The target is the TfoX C-terminal domain-containing protein from Betaproteobacteria, and the binder is a minibinder of 81 residues.

Target sequence: MGQAESLSGSELATLSGIGPVTAAWLRQAGVADAVALRRAGSVNAYLRCLQAGHPENLNLLWALEGALTGKDWREVARIERERLLFALDDLKRHGTA

Starting binder sequence: LEKLFEELVEAAEKGASEEEINKKIEAFLKALAESDSPEDRKLAAKMRKDLAEMKKEEAEEGIEYDPAFYIIMKYGNYASQ

The predicted pose of the binder on its target:
Amino acid sequence: MGQAESLSGSELATLSGIGPVTAAWLRQAGVADAVALRRAGSVNAYLRCLQAGHPENLNLLWALEGALTGKDWREVARIERERLLFALDDLKRHGTA
Amino acid sequence: LEKLFEELVEAAEKGASEEEINKKIEAFLKALAESDSPEDRKLAAKMRKDLAEMKKEEAEEGIEYDPAFYIIMKYGNYASQ
């Protein structure tokens, strides 16, 4: 399984809920394609967007998780909120001291 | 239409006030609803319905939605096809 092979047809904008604007935000944060997003996970990718200068907006986090799991972002906001917020808080504590 | 969308995106990226964002949302939806394209007009109606539903969910369940972000995601995907 070559690393280069996973890029075929894997542009960010092909993921459900990821349009050209969000794809540009992810690219600027160093998340260039769907493989990179999947490797980073929704929480890490969201933090990288914040670090790149985007304002805090949990709707972005819900959308990234939805794209990775095939769920509607509003469903993510209702059902996965606490899990994702806990993971976000945990990553912030370990990433920033 | 595309210019209004770009202005909404820029305002959201800068963290503009809620009042400024809402004005740009209304301008965008009005332009979309007045488009010569039946598909654009149908999208405008869908977006207005979704935003109203999101507002109800906010009041009933305490779930916070960003209407500008919704439009950015929905229209961005629609326009890319």
């Amino acid at each position: 399984m070559g690393q280069a092979e996973s890029l075929s047809g894997s542009e960010l904008a092909t993921l459900s809920g990821i349009g050209p604007v969000t794809a540009a935000w992810l690219r600027q944060a160093g998340v260039a394609d769907a493989v990179a997003l999947r490797r980073a996970g929704s929480v890490n990718a969201y933090l990288r967007c914040l670090q790149a200068g985007h304002p805090e907006n949990l709707n972005l986090l819900w959308a990234l998780e939805g794209a990775l799991t095939g769920k509607d972002w509003r469903e993510v906001a209702r059902i996965e909120r606490e899990r994702l917020l806990f993971a976000l808080d945990d990553l912030k504590r370990h990433g920033t001291a | 239409l595309e210019k209004l969308f770009e202005e909404l995106v820029e305002a959201a990226e800068k963290g503009a006030s809620e009042e400024e964002i809402n004005k740009k949302i209304e301008a965008f939806l009005k332009a979309l609803a007045e488009s010569d394209s039946p598909e654009d007009r149908k999208l405008a109606a869908k977006m207005r319905k979704d935003l109203a539903e999101m507002k109800k969910e906010e009041a009933e369940e305490g779930i916070e939605y960003d209407p500008a972000f919704y439009i950015i995601m929905k229209y961005g995907n629609y326009a890319s096809q």

Every structure described here, and every change in binding, was computed; none was measured at the bench.

## F5->M with F69->V

The first variant changed two phenylalanines of the starting design, which was the first parent sequence. F5, on the binder's helix 1, packed against the target's V21. F69, on helix 4, had a much larger footprint, lying against the target's W25, N59, L60 and A63.

The result was a large predicted loss, and the parent sequence stayed as it was. The model gave no pose reliable enough to show what M5 or V69 touched. Both substitutions removed an aromatic ring from an apolar contact, which probably hurt, but the pair cannot say which one mattered more.

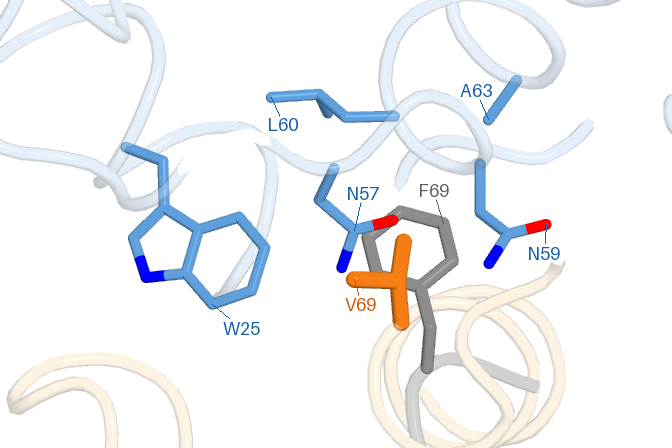
Close-up of F69->V, with the old side chain in gray, the new one in orange and the target's W25, N57, N59, L60 and A63 in blue. These views use one predicted model apiece and draw its polar contacts as dashes; only those that persist from model to model count as bonds in the text.

## E53->N, F69->Y and G76->S

Three substitutions were made together in the same parent sequence. E53, on helix 3, made only marginal contact with the target's R74, and G76, on helix 4, was similarly marginal against P20. F69 was again the residue with the broad contact, on W25, N59, L60 and A63.

By the score, this variant was far inferior, and it was not carried forward. No trustworthy pose came with it, so the new contacts are unknown. Tyrosine keeps the ring but adds a polar hydroxyl, which may sit poorly among apolar neighbors. Since the other two changes came along, that remains a suspicion.

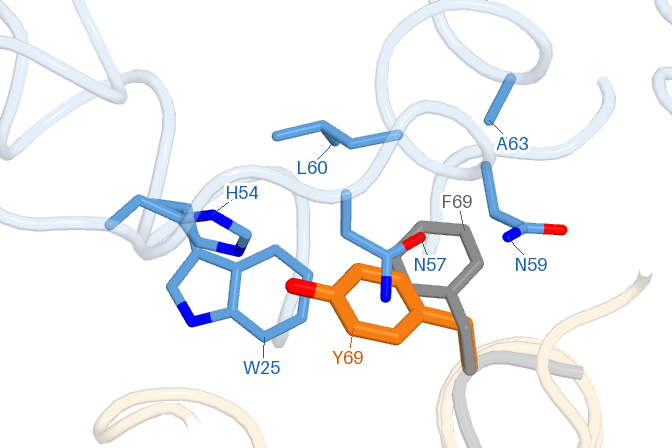
Close-up of F69->Y beside the target's W25, H54, N57, N59, L60 and A63.

## E10->K, Y65->V and F69->L

E10, on helix 1, had no lasting contact with the target. Y65, in the loop before helix 4, lay against the target's W73, R74 and A77. F69 held its place on W25, N59, L60 and A63. All three were replaced at once, the last two by aliphatic residues.

The modelled interface deteriorated plainly, and the parent sequence was kept. The new side chains could not be placed with confidence. Two aromatic rings were lost together, a likely source of the trouble, though the variant cannot divide the blame between positions 65 and 69, or exclude the charge reversal at position 10.

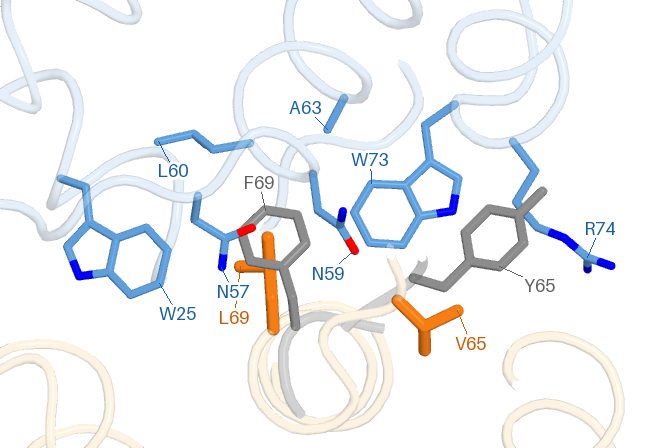
Close-up of F69->L and Y65->V, with the target's W25, N57, N59, L60, A63, W73 and R74.

## V9->A

This variant carried a single substitution. V9 sits on helix 1, one turn along from F5, and like F5 it packed on the target's V21. Alanine keeps the position apolar but shortens the side chain.

Predicted affinity decreased, clearly though not drastically, so V9 stayed. Without a dependable pose, the contacts of A9 cannot be described. The simplest inference is lost bulk: alanine has less apolar surface to offer V21.

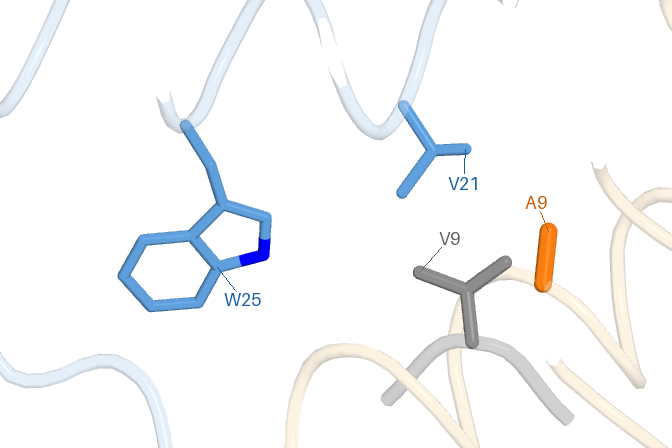
Close-up of V9->A near the target's V21 and W25.

## Y65->F

Here Y65 was changed alone, losing its hydroxyl and keeping its ring. In the parent sequence it packed on the target's W73, R74 and A77.

The score hardly moved, and the substitution was not adopted. In the new model F65 still packed on W73, but its contacts with R74 and A77 were no longer seen, while the binder's I72 gained one with the target's W25. The near-tie suggests that the hydroxyl contributed little and that the ring is the useful part of this side chain.

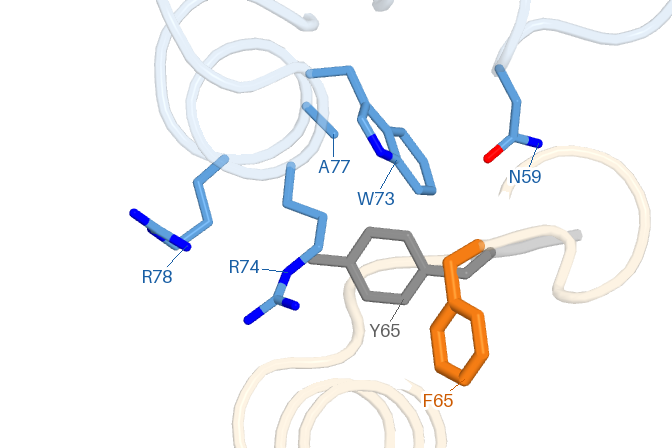
Close-up of Y65->F among the target's N59, W73, R74, A77 and R78.

## F69->V

Now F69 was replaced by valine with nothing else altered. The parent sequence was still the starting design, in which this helix 4 residue covered the target's W25, N59, L60 and A63.

A large predicted loss followed, and F69 was retained. No pose was good enough to read contacts from. With only one change made, the loss belongs to this position. Valine is smaller and has no ring, so it probably cannot cover the same apolar surface.

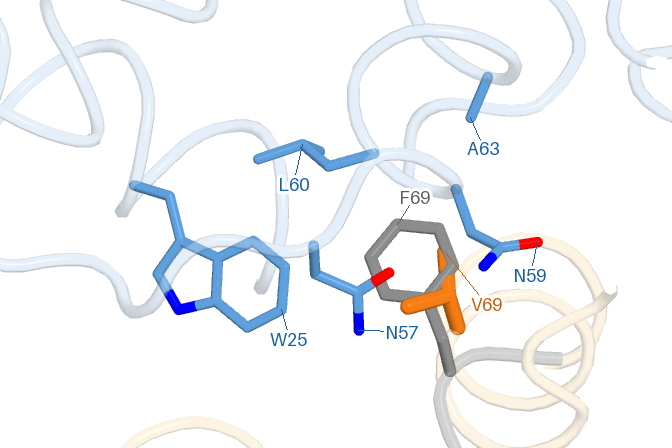
Close-up of F69->V with the target's W25, N57, N59, L60 and A63.

## F5->L with Y65->V

This pair reached both ends of the interface. F5, on helix 1, packed on the target's V21, and Y65, in the loop, packed on W73, R74 and A77. Each aromatic residue gave way to an aliphatic one.

The variant was inferior by the score, by a plain margin, and was dropped. Its contacts could not be modelled reliably. Leucine and valine are both apolar, so hydrophobicity alone was evidently not enough; the missing rings are a reasonable explanation, with the share of each position unresolved.

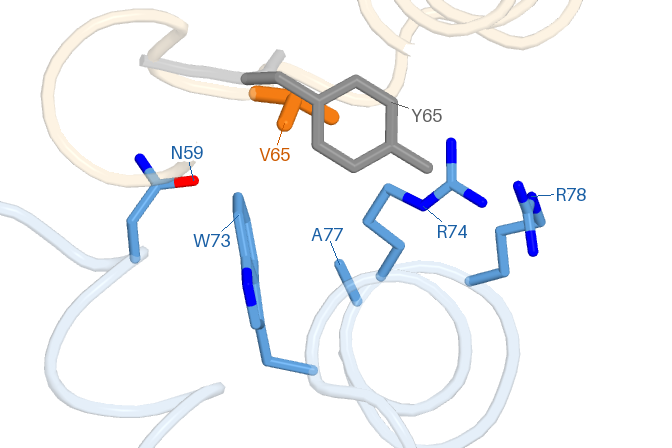
Close-up of Y65->V beside the target's N59, W73, R74, A77 and R78.

## I72->L

I72, on helix 4, packed on the target's V21. Leucine has the same size and the same apolar character, with its branch placed differently.

Predicted binding was essentially unchanged, and isoleucine was kept. L72 still lay on V21 and also reached the target's W25, while the binder's D66 picked up packing on N57. These extra contacts brought no visible benefit, a reminder that contacts alone do not settle the ranking. Either aliphatic side chain appears to suit this spot.

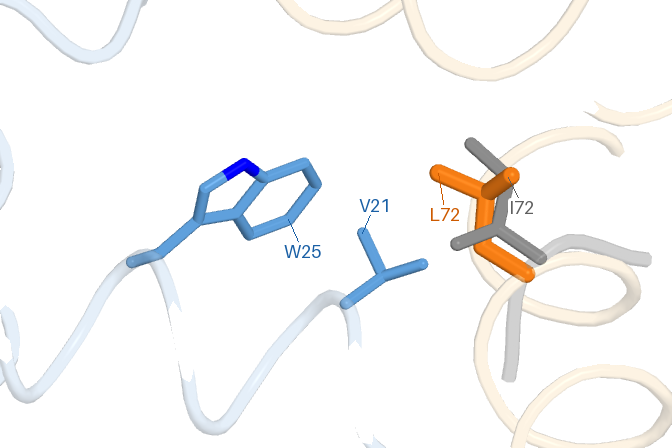
Close-up of I72->L at the target's V21 and W25.

## M73->F

M73 comes next on helix 4 and packed on the target's G17. Phenylalanine put a rigid ring in place of a flexible chain.

By the score, the variant and the parent sequence were about level, so the parent sequence stood. F73 turned up on the target's N59, A63 and W73 instead of G17. The neighboring F69 lost its contact with A63 and gained others with H54 and N57, and I72 touched W25. The bulky new ring may have taken space that F69 was using, so that gains and losses roughly cancelled.

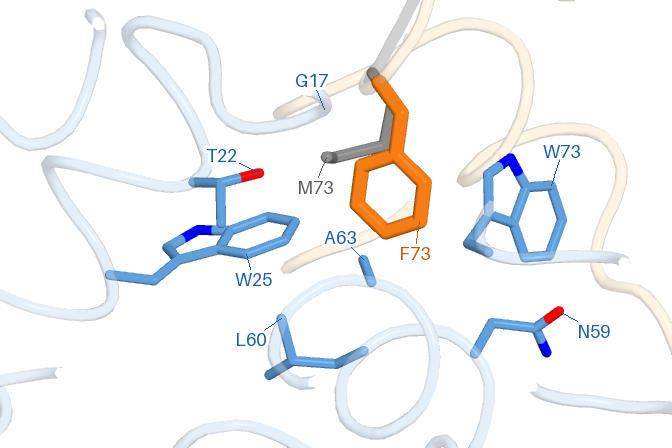
Close-up of M73->F with the target's G17, T22, W25, N59, L60, A63 and W73.

## M73->L

The same residue, still packed on the target's G17 in the parent sequence, was changed to leucine, which is apolar like methionine but more compact and branched.

The modelled interface improved, and M73->L was carried forward into a new parent sequence. L73 packed on both G17 and I18 of the target, and I72 gained a contact with W25. A compact aliphatic side chain seems to fit beside this glycine-containing loop, without the bulk of phenylalanine.

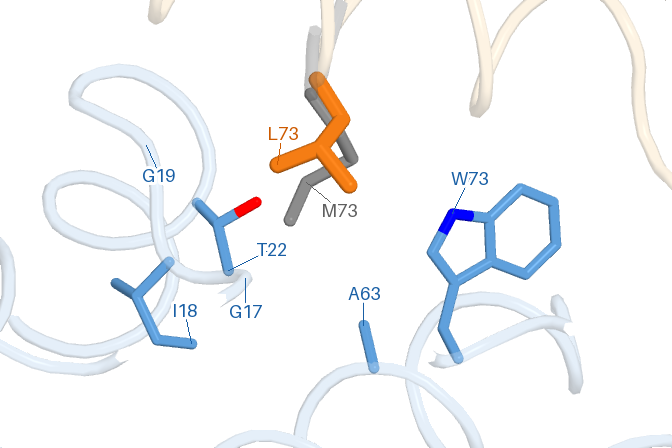
Close-up of M73->L around the target's G17, I18, G19, T22, A63 and W73.

## Y65->P

With L73 now in place, Y65 was replaced by proline. The tyrosine was still packed on the target's W73, R74 and A77, and the next residue in the loop, D66, made a backbone H-bond to N59.

Predicted affinity decreased plainly, and Y65 remained. P65 kept no lasting contact with the target, and the backbone H-bond from D66 to N59 also disappeared. Proline has no aromatic ring and restricts the backbone, so it probably cost the loop both its packing and its local shape.

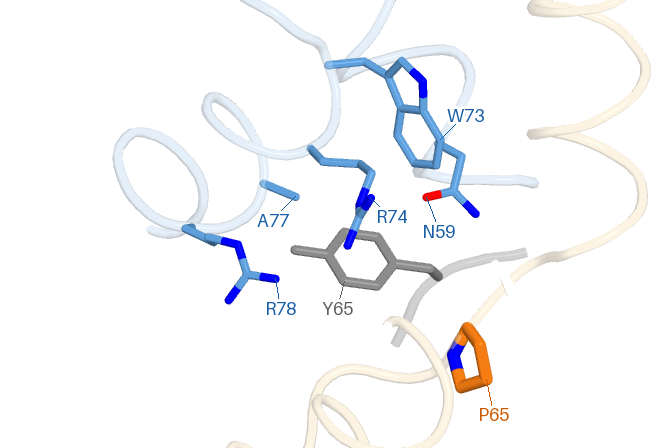
Close-up of Y65->P near the target's N59, W73, R74, A77 and R78.

## D50->W, E53->W and D66->N

Two acidic residues on helix 3 became tryptophan, and an acidic loop residue became its neutral counterpart. D50 only grazed the target's R74, and E53 had no steady contact. D66 was far more engaged: it made an H-bond to N57 and a backbone H-bond to N59, and packed on N59.

This was a large predicted loss, and none of the three was kept. No pose could be relied on. Together the changes stripped three negative charges from a binder facing the target's basic R74 and R78, which may have weakened the attraction, but the individual effects cannot be separated.

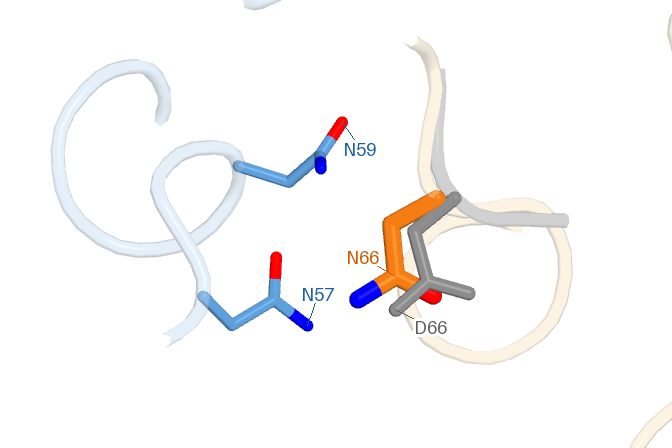
Close-up of D66->N, with the variant laid onto the earlier design's pose, beside the target's N57 and N59.

## Y65->F with N77->I

The parent sequence still carried Y65, packed on the target's W73, R74 and A77. N77, near the end of helix 4, made only light contact with I18, G19 and P20. Here the loop tyrosine lost its hydroxyl, and the polar asparagine became an apolar isoleucine.

The variant was superior by the score, and both substitutions joined the parent sequence. F65 kept all three of the tyrosine's contacts, and I77 packed on G19, although I72 no longer touched W25. Since Y65->F had been neutral by itself in the earlier background, the apolar side chain at position 77 is the likelier source of the gain, though it was never tested alone.

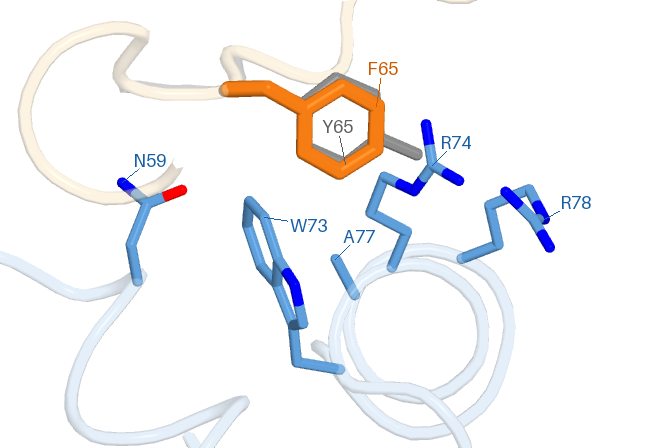
Close-up of Y65->F with the target's N59, W73, R74, A77 and R78.

## E6->K, D50->E and E64->H

None of these three residues was doing much at the interface. E6, on helix 1, and D50, on helix 3, had no steady contact with the target, and E64, in the loop, only brushed N59.

Even so, there was a predicted gain, and all three were carried forward. K6 still touched nothing, H64 brushed N59 as before, and E50 came just within reach of R74. The binder's E57 also added packing on R78. Glutamate keeps the negative charge on a longer side chain, which could help it approach the basic R74; how much K6 or H64 contributed is unknown.

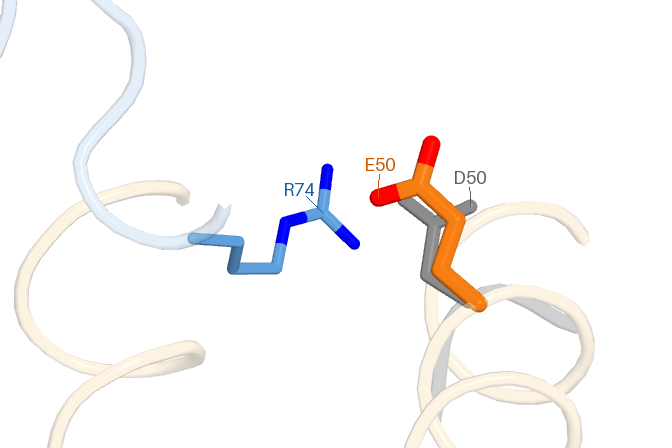
Close-up of D50->E and the target's R74.

## K74->E

K74, on helix 4, had no steady contact with the target. The single substitution reversed its charge.

Predicted affinity increased, and E74 entered the parent sequence. The new residue made no steady contact either, so the contacts do not explain the gain. A longer-range charge effect or a benefit to the binder's own fold is possible, but neither can be confirmed here.

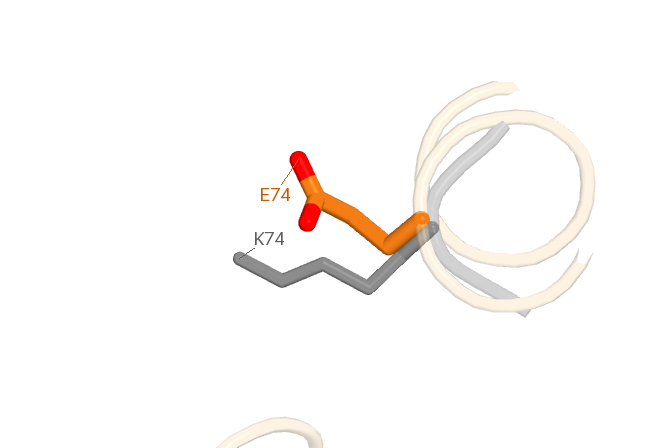
Close-up of K74->E, where no target residue is close enough to be drawn.

## I77->W

I77 packed on the target's G19 in the current parent sequence. Tryptophan, also largely apolar, is much bigger.

The modelled interface deteriorated plainly, and I77 was retained. W77 lost its packing on G19 and made only glancing contact with A13, I18 and P20. The large ring system was probably too bulky to settle against this part of the target.

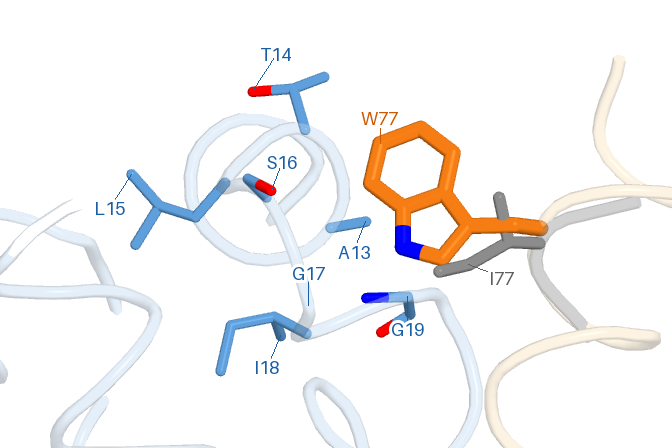
Close-up of I77->W near the target's A13, T14, L15, S16, G17, I18 and G19.

## The final design

The best design overall was the parent sequence that entered the last comparison. It carries E6->K, D50->E, E64->H, Y65->F, M73->L, K74->E and N77->I, and its predicted improvement over the starting design is large. In its model, E50 forms a salt bridge with the target's R74, and F65 packs on W73, R74, A77 and R78.

Final binder sequence: LEKLFKELVEAAEKGASEEEINKKIEAFLKALAESDSPEDRKLAAKMRKELAEMKKEEAEEGIHFDPAFYIILEYGIYASQ

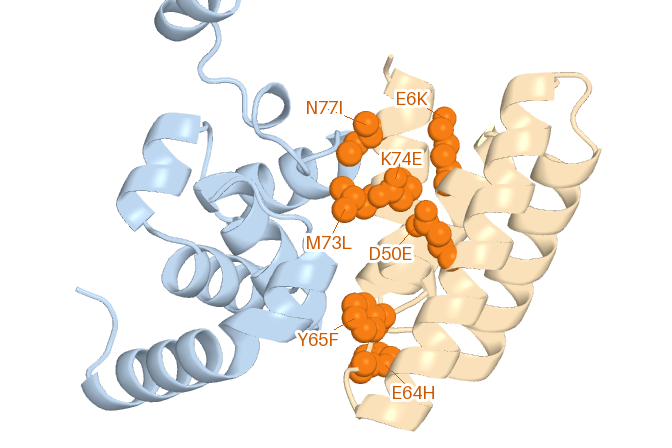
The whole final complex, with the target in pale blue, the binder in pale orange and the side chains that differ from the start as orange spheres.

## What this target wants from a binder

The predictions favor an aromatic anchor at position 69, set against W25, N59, L60 and A63. Phenylalanine is the choice to keep: valine alone brought a large predicted loss, and the variants containing tyrosine or leucine also fell, though in company with other changes. Position 65 also favors a ring, facing W73, R74 and A77. Phenylalanine and tyrosine scored alike there, while proline was worse, as were both combinations containing valine.

On helix 1, V9 should keep more bulk than alanine against V21. F5 touches the same residue and looks worth keeping, but it was only ever changed alongside another aromatic. At position 72, isoleucine and leucine are interchangeable by the score.

Near the target's G17 to P20 stretch, the predictions favor medium-sized aliphatic side chains: leucine at position 73, and probably isoleucine at position 77. Phenylalanine at 73 gained nothing, and tryptophan at 77 was worse.

Acidic residues suit the side facing R74 and R78, where E50 and E57 form modelled salt bridges. D66, with its H-bonds to N57 and N59, is best left alone, although its replacement was tested only together with two tryptophans. The gain from E74 shows that a residue outside the interface can still matter to the prediction, for reasons the contacts do not reveal.